Designing a minibinder against a DUF4250 domain-containing protein

The target is a bacterial DUF4250 domain-containing protein, and the sequence used here may be just one domain of it. Its binding site is a largely helical surface near the N terminus.

Target sequence: MNREDVINMDANLLVSIMNMKLRDNYDSLQSLCYDLDLKEEDIVHRCKSIGYEYNKLHNQFKAF

Starting minibinder, 85 residues: SLEEEFEEVKEELKNYGEDGKDIIKSLEEVRNAKTLKEQKNLTMALFKKVTDSNLPPKRKDKVLKFVAKFAIHVFDRIEEEEANQ

Co-folded model of the target and the binder:
């Protein structure tokens, strides 16, 4: 998954993929973005557009 | 395994009428894609189709989770092929 995919994929799919990776592979959004060379601001913006925010306590994007 | 889940999802969808049949057809199109790029595009389209379907919420959620898992697999394979070039 690359930066173009983050920009272009369905935002609901993006939330689902991010939450699976955060659950299974990464202890933070920052470590995920560093490892995959992704822009955190793009992910946060796309998820927020459909009512999801990153929750540090749960290490998950949650509906708000 | 991913293949076992694929077949389980298809079998369960047989119980959901025309929406189930349409989604099964799209799952087969994803499996039969000739390139990984085509498979990626079809998987993304399938996610939207399931989202927009009339499946009951619990069933829809299960199918969407499978499709997202399958999308991760396709992205990983694309990256592996690019790394080998």
């Amino acid at each position: 998954m690359n930066r173009e995919d983050v920009i272009n994929m369905d935002a609901n799919l993006l939330v689902s993929i991010m939450n699976m990776k955060l659950r299974d592979n990464y202890d933070s959004l920052q470590s995920l973005c560093y490892d995959l060379d992704l822009k955190e601001e793009d992910i946060v913006h796309r998820c927020k557009s459909i009512g999801y925010e990153y929750n540090k306590l749960h290490n998950q994007f949650k509906a708000f | 395994s991913l293949e076992e889940e694929f077949e389980e999802v298809k079998e369960e969808l047989k119980n959901y009428g025309e929406d189930g049949k349409d989604i099964i057809k799209s799952l087969e199109e994803v499996r039969n894609a000739k390139t990984l790029k085509e498979q990626k595009n079809l998987t993304m389209a399938l996610f939207k189709k399931v989202t927009d379907s009339n499946l009951p919420p619990k069933r829809k959620d299960k199918v969407l989770k499978f499709v997202a898992k399958f999308a991760i697999h396709v992205f990983d394979r694309i990256e592996e092929e690019e790394a080998n070039q």

The site comprises target Asp5, Asn12, Leu13, Ser16, Ile17, Met20, Lys21 and Leu36 in helices, and Met1, Met9 and Asp10 in loops. All structures and outcomes below are computed predictions, plausible but untested by experiment.

The binder presents helices 3 and 4. On helix 3, Lys40 forms a salt bridge with target Asp5, Met44 rests against target Met9, and Phe47 covers target Asn12 and Leu13. On helix 4, Lys65, Ala68 and Ile72 gather around target Met20, with Ile72 also reaching target Ile17. Binder Phe75 lies against target Met1, Asp5, Met9 and Ile17, and binder Glu79 hydrogen-bonds to the backbone of target Met1.

Each variant carries one mutation in the binder and is compared with its parent, the best design up to that point.

1. F47K, when compared with the parent, produces far looser predicted binding. The phenylalanine ring covers target Asn12 and Leu13, whereas the lysine variant cannot be placed reliably on the target. A flexible, charged side chain is probably a poor partner for the nonpolar Leu13. Phe47 stays.

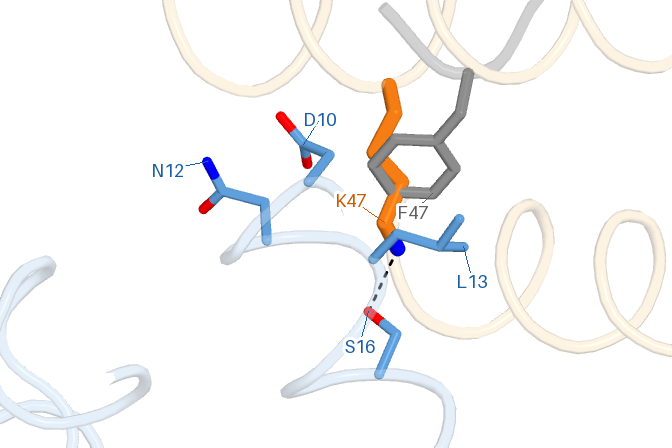
F47K beside target Asp10, Asn12, Leu13 and Ser16, with the old side chain gray, the new one orange and target residues blue. Dashes in these pictures mark polar contacts in a single prediction; only those that persist from model to model count as bonds in the text.

2. Probably, K65R leaves the binder holding the target about as tightly. Arginine lies against target Met20 just as lysine does. Both offer a hydrocarbon stem with a positive tip, which may make them interchangeable here. The parent keeps Lys65.

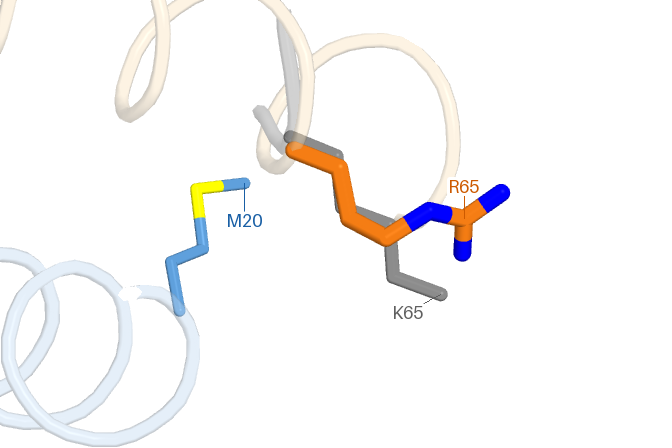
K65R beside target Met20.

3. Due to F75Y, the modelled interaction is undermined. Tyrosine retains the contacts with target Asp5, Met9 and Ile17 but loses Met1. Its added hydroxyl makes the side chain longer and more polar, which may fit poorly in this mostly nonpolar patch. The mutation is dropped.

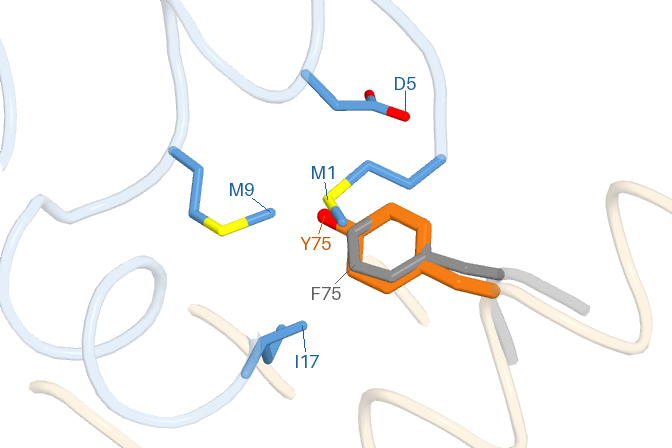
F75Y with target Met1, Asp5, Met9 and Ile17.

4. Compared with the parent, F47W produces tighter predicted binding. Tryptophan still covers target Asn12 and Leu13, and now also rests against target Asp10 and hydrogen-bonds to it. The likely advantage is that an indole combines a broad aromatic face with an NH donor, suiting a spot where nonpolar and polar surfaces meet. This variant becomes the parent.

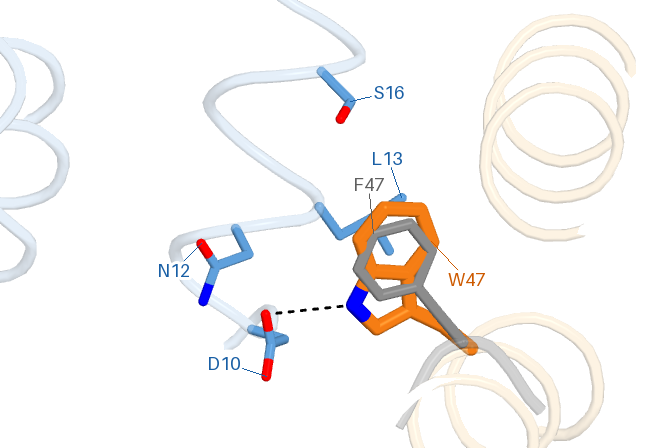
F47W with target Asp10, Asn12, Leu13 and Ser16.

5. F75I is expected to leave the binder attached about as tightly. Isoleucine keeps contact with target Met1 but gives up Asp5, Met9 and Ile17. It remains a substantial hydrophobic side chain, although the contacts do not explain why the loss costs so little. Phe75 is retained.

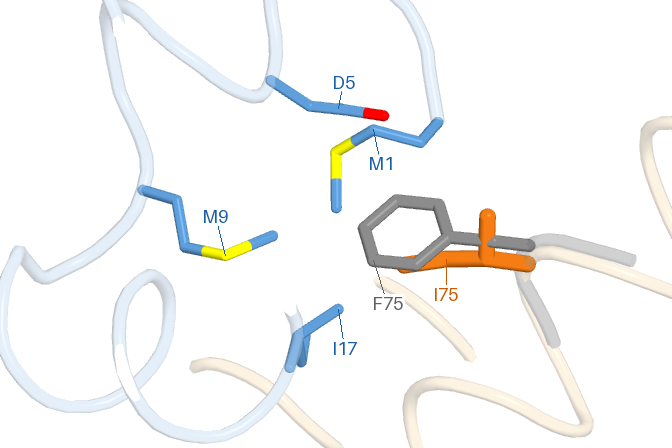
F75I with target Met1, Asp5, Met9 and Ile17.

6. Due to F75N, the predicted interaction is severely undermined. With phenylalanine the binder engages target Met1, Asp5, Met9 and Ile17, but with asparagine no dependable bound arrangement emerges. A short polar amide presumably cannot replace a ring among these methionines and the isoleucine. The parent stands.

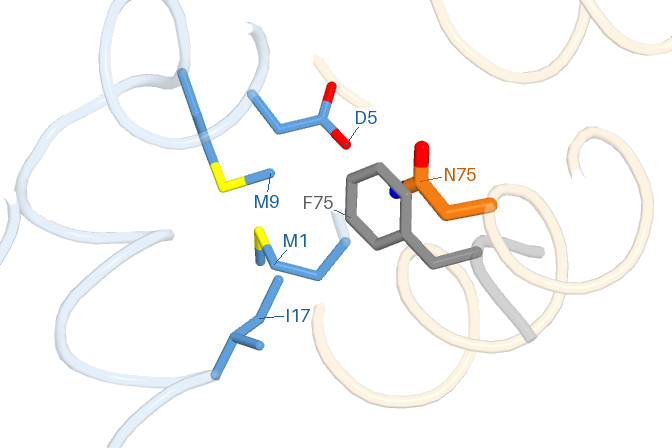
F75N with target Met1, Asp5, Met9 and Ile17.

7. M44L, set against the parent, produces roughly equivalent computed binding. Methionine leans on target Met9, while leucine leaves it and only grazes target Leu13. That particular contact with Met9 therefore seems dispensable when a similarly sized nonpolar residue fills the position. Met44 stays.

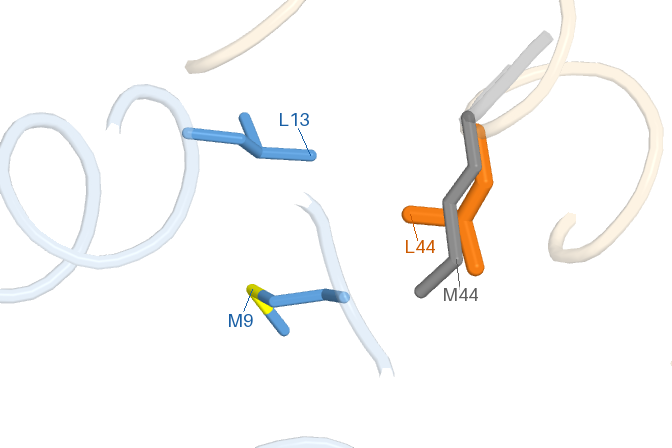
M44L with target Met9 and Leu13.

8. M44R is predicted to leave the binder gripping the target far less tightly. The parent's methionine meets target Met9, whereas the arginine variant has no trustworthy placement. Since leucine is tolerated, a reasonable inference is that a long, charged side chain is unwelcome beside this nonpolar surface. The mutation is discarded.

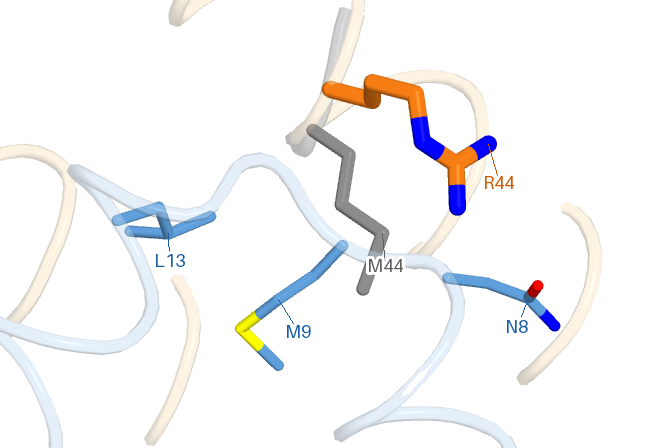
M44R laid onto the parent's pose, with target Asn8, Met9 and Leu13.

9. Due to A68Y, the modelled interaction is greatly weakened. Alanine sits against target Met20, while tyrosine instead meets target Ser16 and Ile17 and hydrogen-bonds to the Ser16 backbone. Elsewhere, binder Lys40 gains packing against target Asp5 as binder Phe75 loses it, and binder Glu79 trades its hydrogen bond to target Met1 for a salt bridge with target Lys21. These distant changes suggest that the bulky ring shifts the whole binder. Ala68 is kept.

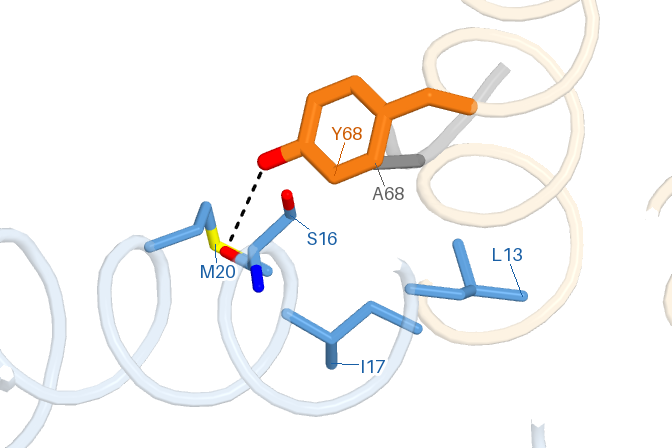
A68Y with target Leu13, Ser16, Ile17 and Met20.

10. A68H, when compared with the parent, produces much looser predicted binding. Histidine contacts target Leu13 in place of Met20. Binder Ile72 loses target Ile17, while binder Glu79 again gains a salt bridge with target Lys21. Together with the tyrosine result, this suggests that helix 4 needs a small residue here to seat well. The parent is unchanged.

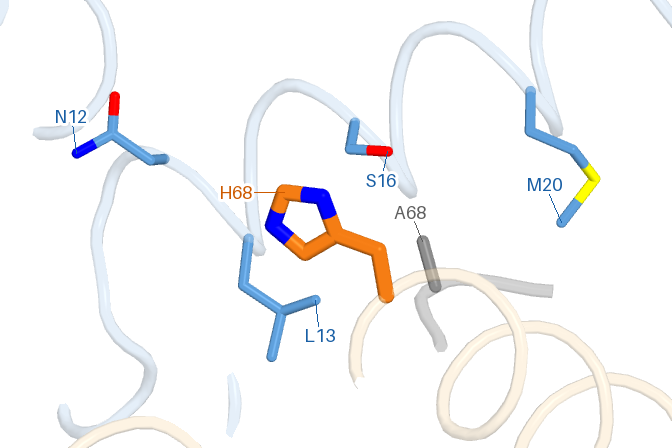
A68H with target Asn12, Leu13, Ser16 and Met20.

11. M44V is expected to leave the binder far less tightly bound. Valine loses target Met9 and only brushes target Leu13, much as the tolerated leucine does, so the contacts do not explain the difference. Valine's shorter reach or its beta branch, which helices accommodate less readily, may be responsible. Met44 remains.

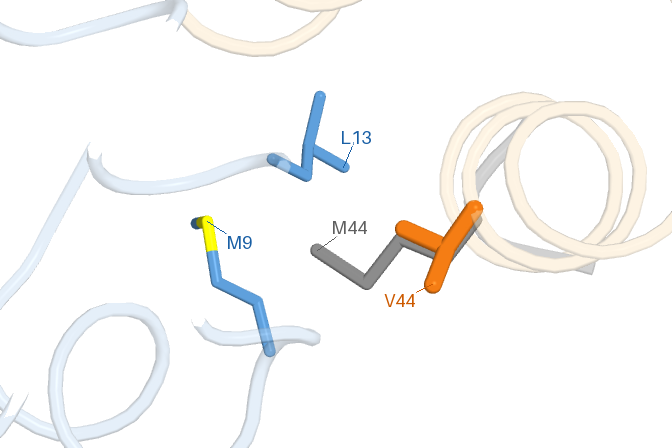
M44V with target Met9 and Leu13.

12. Due to W47L, the computed interaction is badly undermined. Tryptophan spans target Asp10, Asn12 and Leu13, but with leucine the binder's position becomes uncertain. Leucine has neither a broad ring nor a side-chain donor for Asp10, so hydrophobicity alone appears insufficient here. Trp47 is retained.

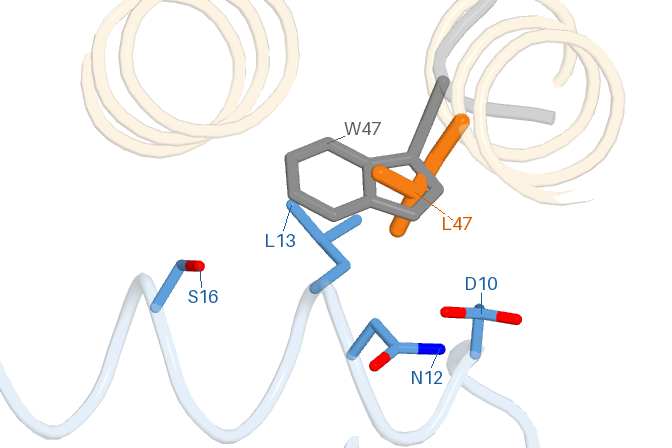
W47L with target Asp10, Asn12, Leu13 and Ser16.

13. Relative to the parent, F75V produces far looser predicted binding. The ring that meets target Met1, Asp5, Met9 and Ile17 is gone, and no reliable complex emerges. Valine is only one carbon smaller than the tolerated isoleucine, which suggests a minimum size for this hydrophobic position. The mutation is dropped.

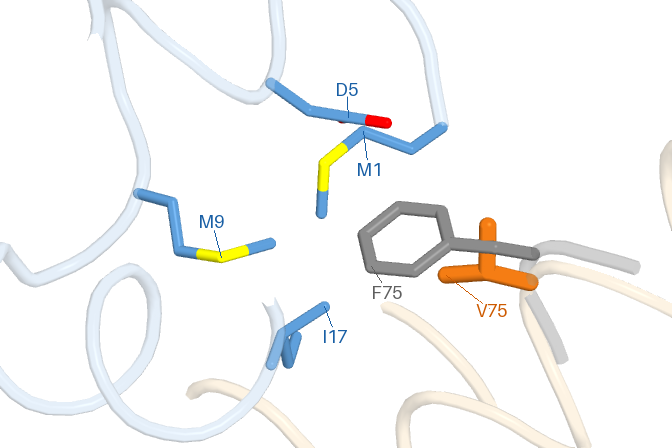
F75V with target Met1, Asp5, Met9 and Ile17.

14. D76P is predicted to leave the binder holding on much less tightly. Aspartate makes only glancing contact with target Lys21, yet the proline variant cannot be positioned with any certainty. Proline lacks the backbone NH that a helix uses for hydrogen bonding, so it probably distorts helix 4 right beside binder Phe75. Asp76 stays.

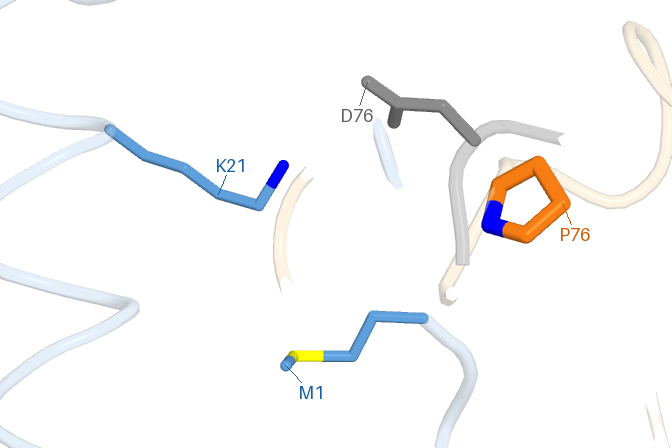
D76P with target Met1 and Lys21.

15. With T51G, the modelled interaction is essentially undisturbed. Neither threonine nor glycine makes a lasting contact with the target from this position on helix 3. Glycine often destabilizes helices, but no clear penalty appears here. The parent keeps Thr51.

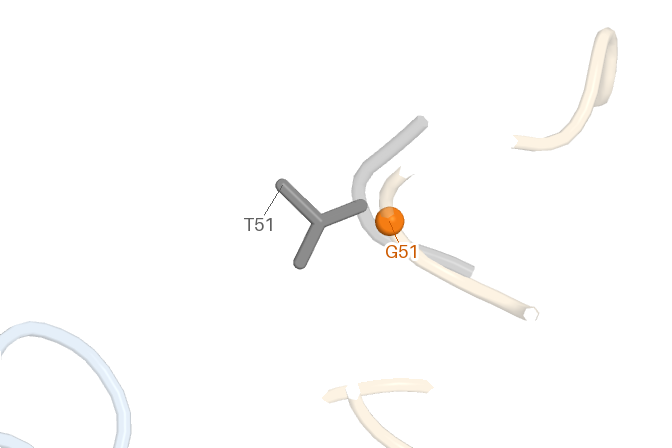
T51G, with no target residue close enough to be drawn.

16. K65E, when compared with the parent, produces about equivalent predicted binding. In this parent the lysine only skims target Met20, while glutamate settles against it. Lysine, arginine and glutamate all fare similarly, so the sign of the charge seems to matter little at this position. The mutation is not carried forward.

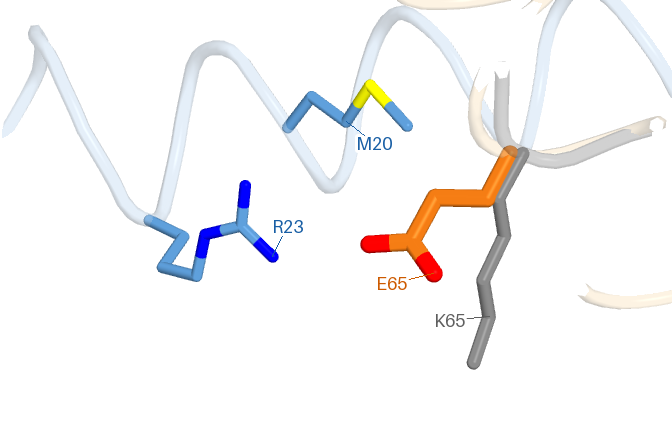
K65E with target Met20 and Arg23.

17. F75W is expected to leave the binder far less tightly attached. Tryptophan preserves the contacts with target Met1, Asp5, Met9 and Ile17 and even adds a hydrogen bond to Asp5, so the contacts do not account for the result. Since tyrosine also fares worse, rings larger than phenylalanine's may fit only with strain. Phe75 remains.

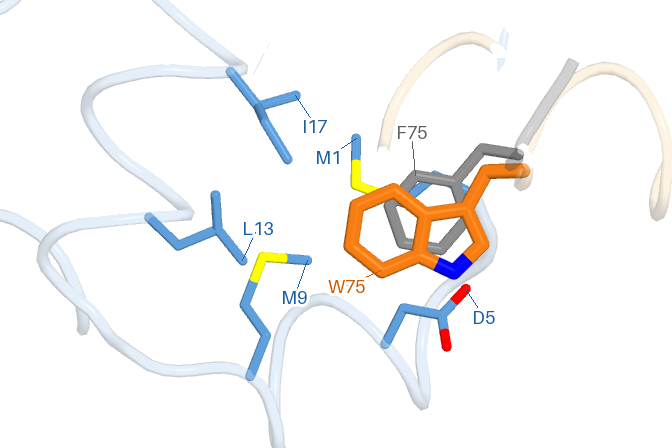
F75W with target Met1, Asp5, Met9, Leu13 and Ile17.

18. Due to A71L, the predicted interaction is reinforced. Alanine on helix 4 scarcely reaches target Ile17, whereas leucine nestles against both Ile17 and target Leu13. Binder Phe75 gives up its own contact with Ile17, but filling the space over this hydrophobic pair apparently outweighs the loss. This variant, carrying F47W and A71L, becomes the parent.

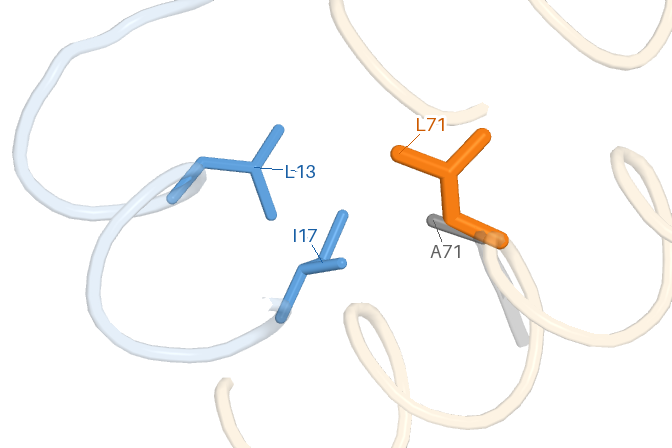
A71L with target Leu13 and Ile17.

19. Compared with the parent, L64K produces tighter computed binding. Neither leucine nor lysine at this helix 4 position touches the target consistently, so direct contacts offer no explanation. An effect on the binder's own structure, or a longer-range electrostatic effect, is possible but speculative. The mutation is kept.

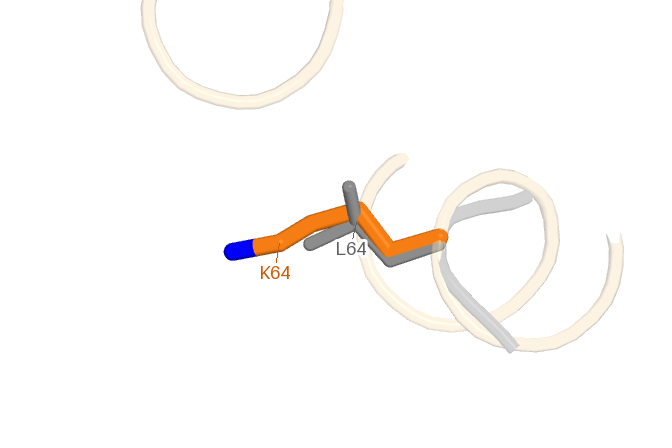
L64K, with no target residue close enough to be drawn.

The best design overall combines F47W, A71L and L64K. It is predicted to bind far better than the starting design, and its interface is modelled with confidence.

Final sequence: SLEEEFEEVKEELKNYGEDGKDIIKSLEEVRNAKTLKEQKNLTMALWKKVTDSNLPPKRKDKVKKFVAKFLIHVFDRIEEEEANQ

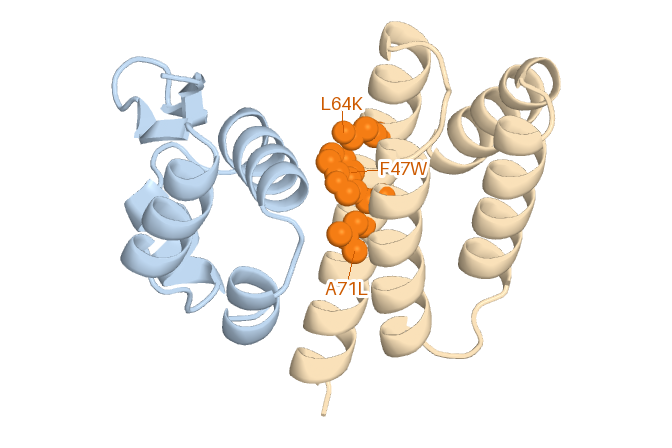
The whole final complex, with the target pale blue, the binder pale orange and the side chains that differ from the start as orange spheres.

The predictions favor a binder that covers target Met1, Met9, Leu13, Ile17 and Met20 with nonpolar side chains of well-matched size. On helix 3, binder position 47 does best with tryptophan, which in the final design lies across target Asp10, Asn12, Leu13 and Ser16 and hydrogen-bonds to Asp10. Position 44 accepts methionine or leucine.

On helix 4, the predictions favor a small alanine at 68 against target Met20, leucine at 71 over target Leu13 and Ile17, and phenylalanine at 75 against target Met1, Asp5 and Met9. Isoleucine is comparable at 75, at least before A71L is added. Lysine is preferred to leucine at 64 for unclear reasons, while positions 51 and 65 tolerate the mutations tried.

Binder Ile72 against target Ile17 and Met20, the salt bridge from binder Lys40 to target Asp5, and the hydrogen bond from binder Glu79 to the target Met1 backbone complete the interface, although no variant tests them directly.

The predictions disfavor lysine or leucine at binder position 47, arginine or valine at 44, bulky rings at 68, proline at 76, and side chains at 75 that are polar, as small as valine or larger than phenylalanine. An added hydrogen bond or salt bridge appears to help only when the new side chain also fits the space that the target offers.